Engineer: The target is a DUF3168 domain-containing protein.

Target sequence: MCTRIYEVQQKIYQQLNDSALSASVYDYVPENTATPYVTFGTINSLSTSDKIAHGETVTLTIDVWSMSKGRKETVTIISEIEEALMIDIELDTADVLAQKIISREVFEEQYGLYHGEIEIEVMIDWNE

Starting binder: SELVDQFTYAELLTGYATTLSLYEIAVENHPEPSAQIRDRQERAEAKLAMLADMIAIKEARGEN

Structure prediction before any mutation:
Amino acid sequence: MCTRIYEVQQKIYQQLNDSALSASVYDYVPENTATPYVTFGTINSLSTSDKIAHGETVTLTIDVWSMSKGRKETVTIISEIEEALMIDIELDTADVLAQKIISREVFEEQYGLYHGEIEIEVMIDWNE
Amino acid sequence: SELVDQFTYAELLTGYATTLSLYEIAVENHPEPSAQIRDRQERAEAKLAMLADMIAIKEARGEN
Repeated sequence: MCTRIYEVQQKIYQQLNDSALSASVYDYVPENTATPYVTFGTINSLSTSDKIAHGETVTLTIDVWSMSKGRKETVTIISEIEEALMIDIELDTADVLAQKIISREVFEEQYGLYHGEIEIEVMIDWNE
Repeated sequence: SELVDQFTYAELLTGYATTLSLYEIAVENHPEPSAQIRDRQERAEAKLAMLADMIAIKEARGEN
């Protein structure tokens, strides 16, 4: 398998889990999990490969869920995620050329439920 | 046969442009690189030099 999508998610999960986040991170959210919590959303990979340059740019959405009154808790967790991901992840099977958070958004998903969306971009050289 | 013969001119130009773009981003994001990151950057530099040489060979042969 050429894509590193799963390894990227796993390494981001590990790095968030090793940080001082004020919310638990779940790949699969158990039933009745209390807010606040962090999950993973959409993953996509855009090939930067041609016959010569072999790599991909992986974009991963990280979702923050909060029922606190107002946006403060959600924004605080977003900032903690940004801090945790200031250092590039380390892949076992490829090189990370660049890692950056490319977008942040906070909105009320429904009354009383705040949703933070963070997109992180990881540019990968497969070294092939 | 030679490595340059495995690629068309268009493929070499595209590969060079993509490799250069990735390299420039890596350098921008690591202004004080660790030894491991510097090693990755040096491998990209060597690849760019090799691609530039192959592009020059194609141009000298009129294969552009």

Analyst: All structures and outcomes here are computed predictions, plausible but unconfirmed by measurement.

Engineer: What do H30S and K47E do to the starting binder?

Analyst: Predicted binding is reduced. The binder's loop loses an imidazole, and a positive charge on helix 2 turns negative. Neither design has a reliable placement on the target, so contacts cannot explain the difference. The starting design remains the current lead.

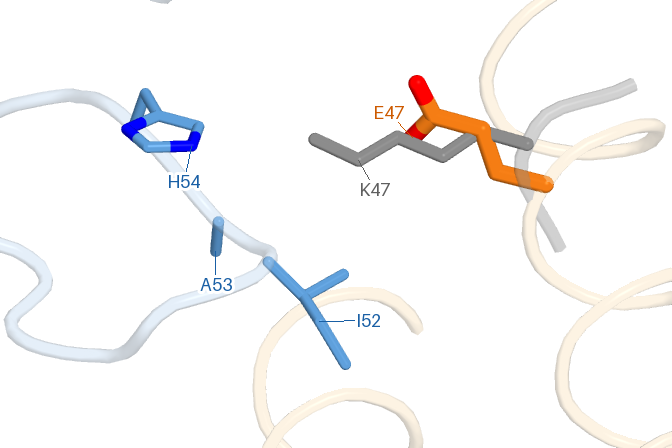
K47E near target Ile52, Ala53 and His54, with the old side chain gray, the new one orange and target residues blue. In every panel, a dashed line is a polar contact in that particular model; some don't hold up in repeat predictions, and the text doesn't count them.

Engineer: What about E11R and L12G in helix 1?

Analyst: The calculation disfavors them. One reverses a charge, and the other introduces glycine, which may loosen the helix. The binding position is still uncertain.

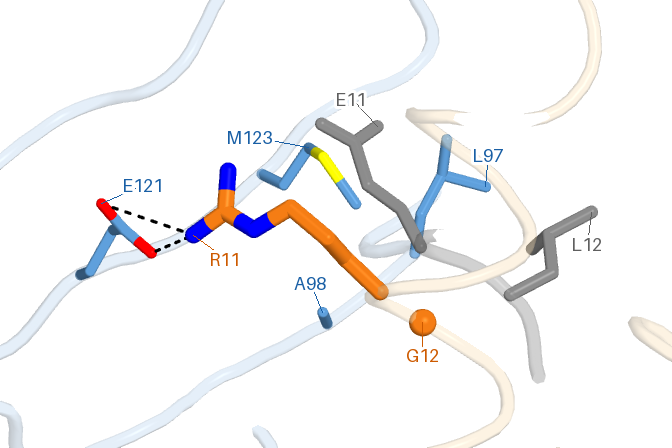
E11R and L12G near target Leu97, Ala98, Glu121 and Met123, with the old binder laid onto the new pose.

Engineer: And T18E with L51Y?

Analyst: Predicted binding is weaker. Helix 1 gains a negative charge and helix 2 an aromatic ring, but there are no trustworthy contacts to compare.

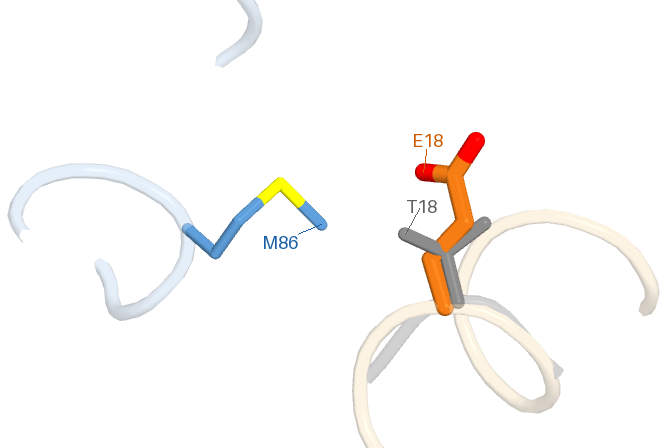
T18E near target Met86, with the old binder laid onto the new pose.

Engineer: How do I25A and H30N fare?

Analyst: Predicted binding is essentially unchanged. Trimming a hydrophobic side chain in helix 1 and putting an amide in the loop leaves the placement unresolved, and neither substitution is kept.

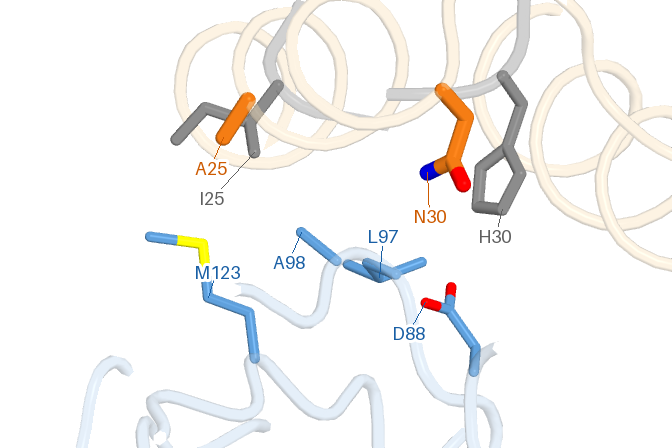
I25A and H30N near target Asp88, Leu97, Ala98 and Met123.

Engineer: What happens with N29M, I37M and R40P?

Analyst: Predicted binding is improved, and this becomes the current lead. The binder now takes a defined position. Its Met29, in helix 1, rests against target Ala98 and Lys100, while in helix 2 Met37 meets target Ile87 and Pro40 meets target Asp95. Added nonpolar surface may help it settle, though no single substitution can be credited.

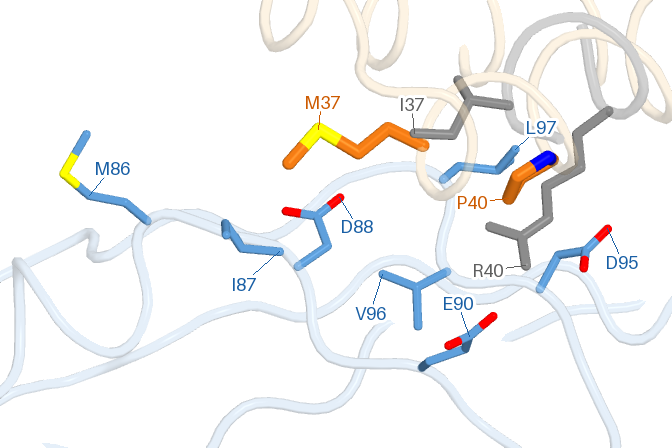
R40P and I37M near target Ile87, Asp88, Asp95 and Leu97.

Engineer: From there, what do A44F and K47V do in helix 2?

Analyst: The modelled interface deteriorates sharply. Binder Ala44 only grazes target Leu97, but binder Lys47 forms a salt bridge with target Asp125, lies against target Ile52 and hydrogen bonds to its backbone. Valine can make neither polar interaction, and phenylalanine may crowd the surface. Either could explain why the variant loses its defined placement.

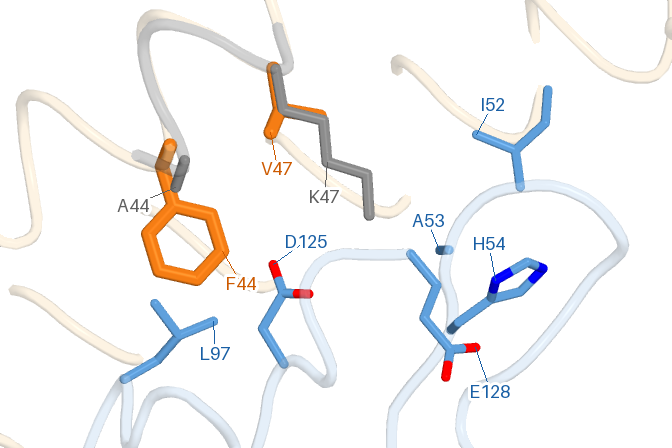
K47V and A44F near target Ile52, Leu97 and Asp125, with the variant laid onto the earlier pose.

Engineer: And Q36S with K47N, in the same helix?

Analyst: Predicted binding is much weaker. In the current lead, Gln36 hydrogen bonds to the backbone of target Asp88 and touches target Glu90; the variant cannot be placed reliably. Both replacements are shorter, and asparagine lacks lysine's charge. This again suggests that binder Lys47 matters, although neither step changes it alone.

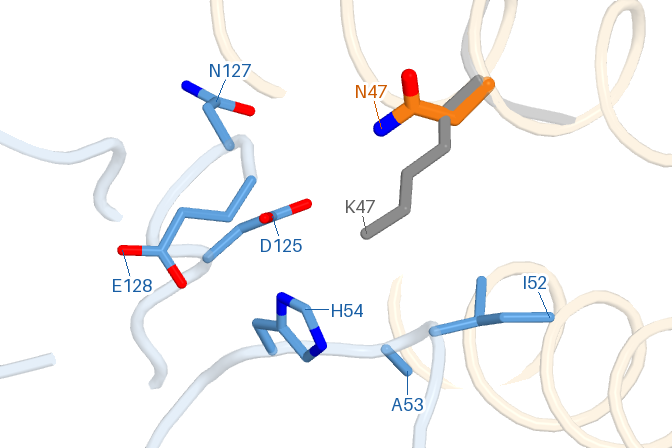
K47N near target Ile52, Asp125 and Asn127, with the variant laid onto the earlier pose.

Engineer: What comes of E11T and R43K?

Analyst: They are strongly disfavored by the calculation. Beforehand, binder Glu11 forms a salt bridge with target Lys51, and binder Arg43, in helix 2, forms one with target Asp95. Afterwards, no dependable arrangement emerges. Threonine removes one charge, while lysine keeps the other but alters its reach and hydrogen bonding, so both may contribute.

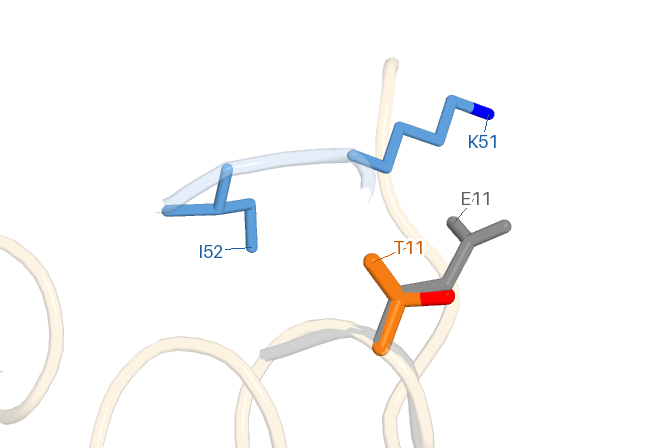
E11T near target Lys51 and Ile52, with the variant laid onto the earlier pose.

Engineer: How about F7V and P40Y?

Analyst: This design is predicted to bind far more tightly and becomes the current lead. Binder Val7, in the loop before helix 1, touches target Lys51 and Ile52 just as phenylalanine does. Where binder Pro40 reaches only target Asp95, Tyr40 also covers target Leu97, Asp125 and Asn127 and hydrogen bonds to that Asp125. A ring tipped with a hydroxyl plausibly suits this mixed nonpolar and acidic patch, and removing proline may steady helix 2, though the two substitutions are not separated.

Elsewhere, binder Leu22 gains contact with target Gly55 and Asp125. Binder His30 trades target Asp88 for a hydrogen bond to the backbone of target Leu97, and binder Met29 leaves target Lys100.

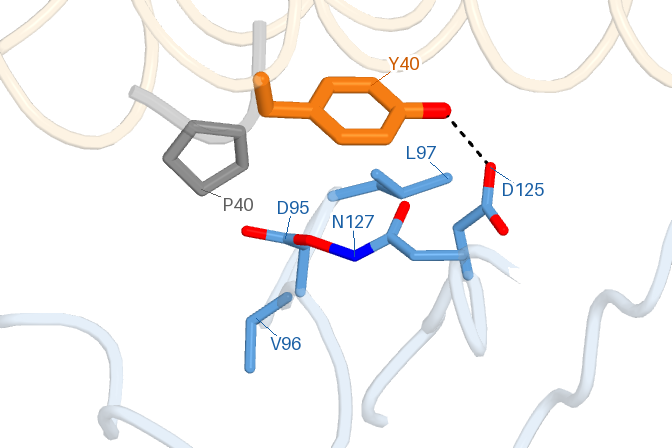
P40Y near target Asp95, Leu97, Asp125 and Asn127.

Engineer: What do V7W, G15Y and H30F give?

Analyst: Predicted binding is greatly reduced, and the placement becomes uncertain. Binder Gly15, in helix 1, skims target Asp50, Ile52 and Ala53, so tyrosine may not fit there. Phenylalanine lacks the polar ring atoms of binder His30, which hydrogen bonds to target Leu97, and tryptophan adds bulk beside target Lys51 and Ile52. Any of these could be responsible.

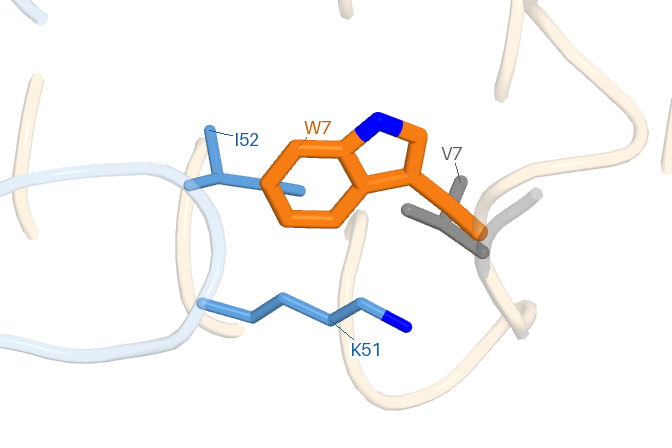
V7W near target Lys51 and Ile52, with the variant laid onto the earlier pose.

Engineer: And V7Y with M29N?

Analyst: Predicted binding is stronger, and both are carried forward. Binder Tyr7 keeps valine's contacts with target Lys51 and Ile52, and the restored Asn29 touches target Ala98 as methionine does. The backbone of binder Gln6 loses a hydrogen bond to target Lys51. Tyrosine may cover its partners more fully, but the contacts alone do not explain the gain.

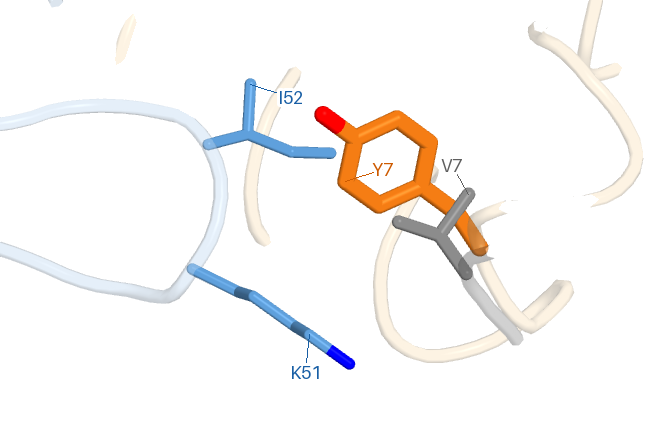
V7Y near target Lys51 and Ile52.

Engineer: What is the effect of E11I and L12W?

Analyst: The variant is predicted to bind much more weakly. Isoleucine cannot keep binder Glu11's salt bridge to target Lys51, and tryptophan puts a large ring where binder Leu12 just brushes target Ile52. Lost charge pairing or crowding could be why the binder no longer settles in a clear position.

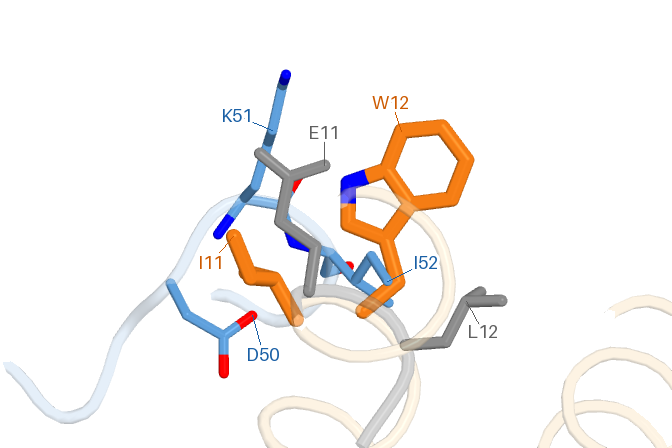
E11I and L12W near target Asp50, Lys51 and Ile52, with the variant laid onto the earlier pose.

Engineer: What about R43N and L51N?

Analyst: The modelled interface deteriorates badly. Binder Arg43's salt bridge to target Asp95 gives way to a glancing contact with target Asn127. Binder Leu51 sits against target Ile52, which asparagine hardly reaches. Binder His30 and Gln36 gain hydrogen bonds to the target's Val96 backbone and Asp95, respectively, but binder Thr14, Thr18 and Leu22 lose packing against target Asp50, Thr48 and Gly55. The new bonds apparently cannot repay the lost charge pairing and packing.

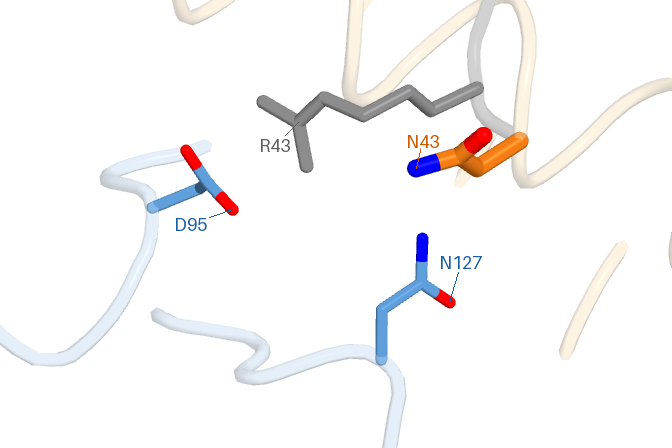
R43N near target Asp95 and Asn127.

Engineer: And S21A, Y40N and R43N together?

Analyst: The calculation heavily disfavors them. Binder position 21, in helix 1, makes no consistent target contact either way. Binder Asn40 still touches target Asp95 and hydrogen bonds to the target's Val96 backbone, but gives up tyrosine's hold on target Leu97 and Asp125. Binder Asn43 offers target Asp95 a hydrogen bond in place of the salt bridge.

Binder His30 and Met37 pick up target Asp88 and Leu97, while binder Thr18 loses target Thr48 and binder Leu22 loses target Gly55 and Asp125. Short, neutral amides seem to serve this patch poorly.

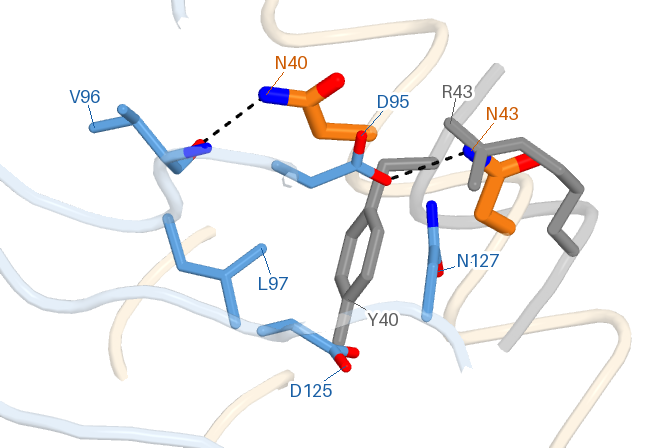
Y40N and R43N near target Asp95, Val96, Leu97 and Asp125.

Engineer: How do E11K and M37L fare?

Analyst: Predicted binding is far weaker, with no reliable placement. Binder Met37 only lightly touches target Val96 and Leu97, so the likelier cause is binder Lys11, which replaces a salt bridge to target Lys51 with possible repulsion.

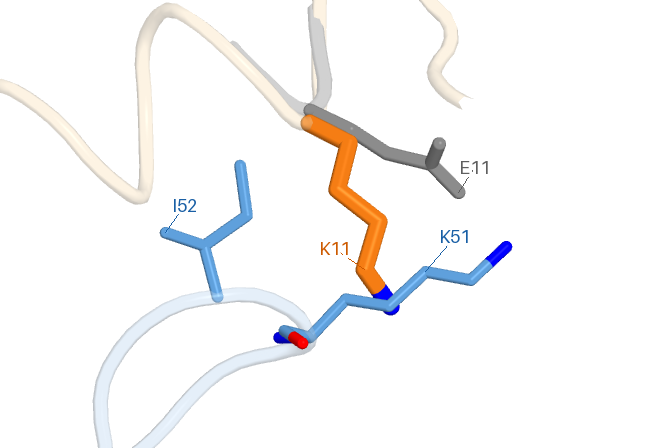
E11K near target Lys51 and Ile52, with the variant laid onto the earlier pose.

Engineer: What do Y7N and Y40W do?

Analyst: Predicted binding is sharply reduced, and the binder's position is again unresolved. Asparagine offers target Lys51 and Ile52 less nonpolar surface. Tryptophan is bulkier than binder Tyr40 and lacks its hydroxyl for bonding to target Asp125. Either change could account for the drop.

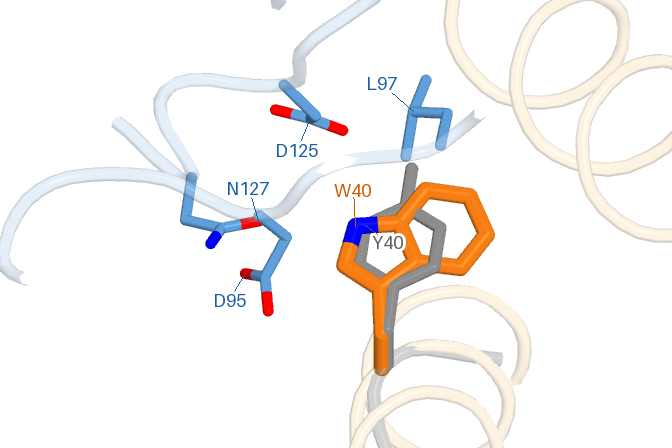
Y40W near target Asp95, Leu97, Asp125 and Asn127, with the variant laid onto the earlier pose.

Engineer: Which design is best overall?

Analyst: The one from the V7Y and M29N step, predicted to bind far more tightly than the start. Its net substitutions are F7Y, I37M and R40Y.

Final binder: SELVDQYTYAELLTGYATTLSLYEIAVENHPEPSAQMRDYQERAEAKLAMLADMIAIKEARGEN

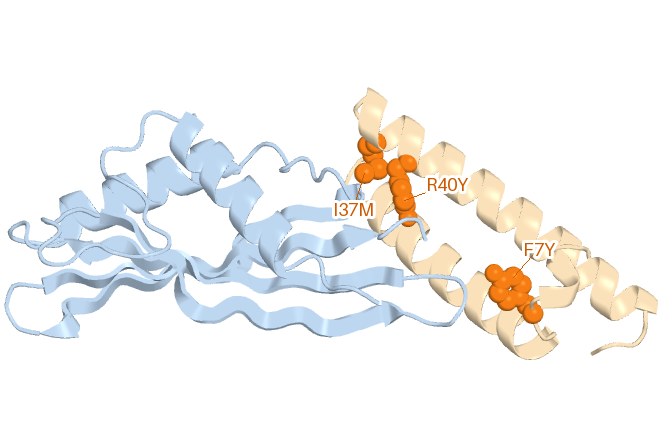
The whole final complex, with the target pale blue, the binder pale orange and side chains that differ from the start as orange spheres.

Engineer: What does this target want from a binder?

Analyst: The predictions favor nonpolar cover over target Ile52 and Leu97, flanked by complementary charges. Binder Tyr7 and Leu51 cover target Ile52, and binder Lys47 hydrogen bonds to its backbone. Binder Leu22, Ile25, Ala26 and Tyr40 surround target Leu97, whose backbone bonds to binder His30. Hydroxyl-bearing Tyr40 and Thr18 on the binder hydrogen bond to target Asp125 and Asp50, respectively. The favored salt bridges join binder Glu11 to target Lys51 and binder Arg43 to target Asp95.

The calculation disfavors binders that lose the acid at 11, shorten Arg43 or Lys47, replace Tyr40 with asparagine or tryptophan, or put large rings at 12, 15 or 44. Every step combines substitutions, so these preferences for individual positions remain inferences.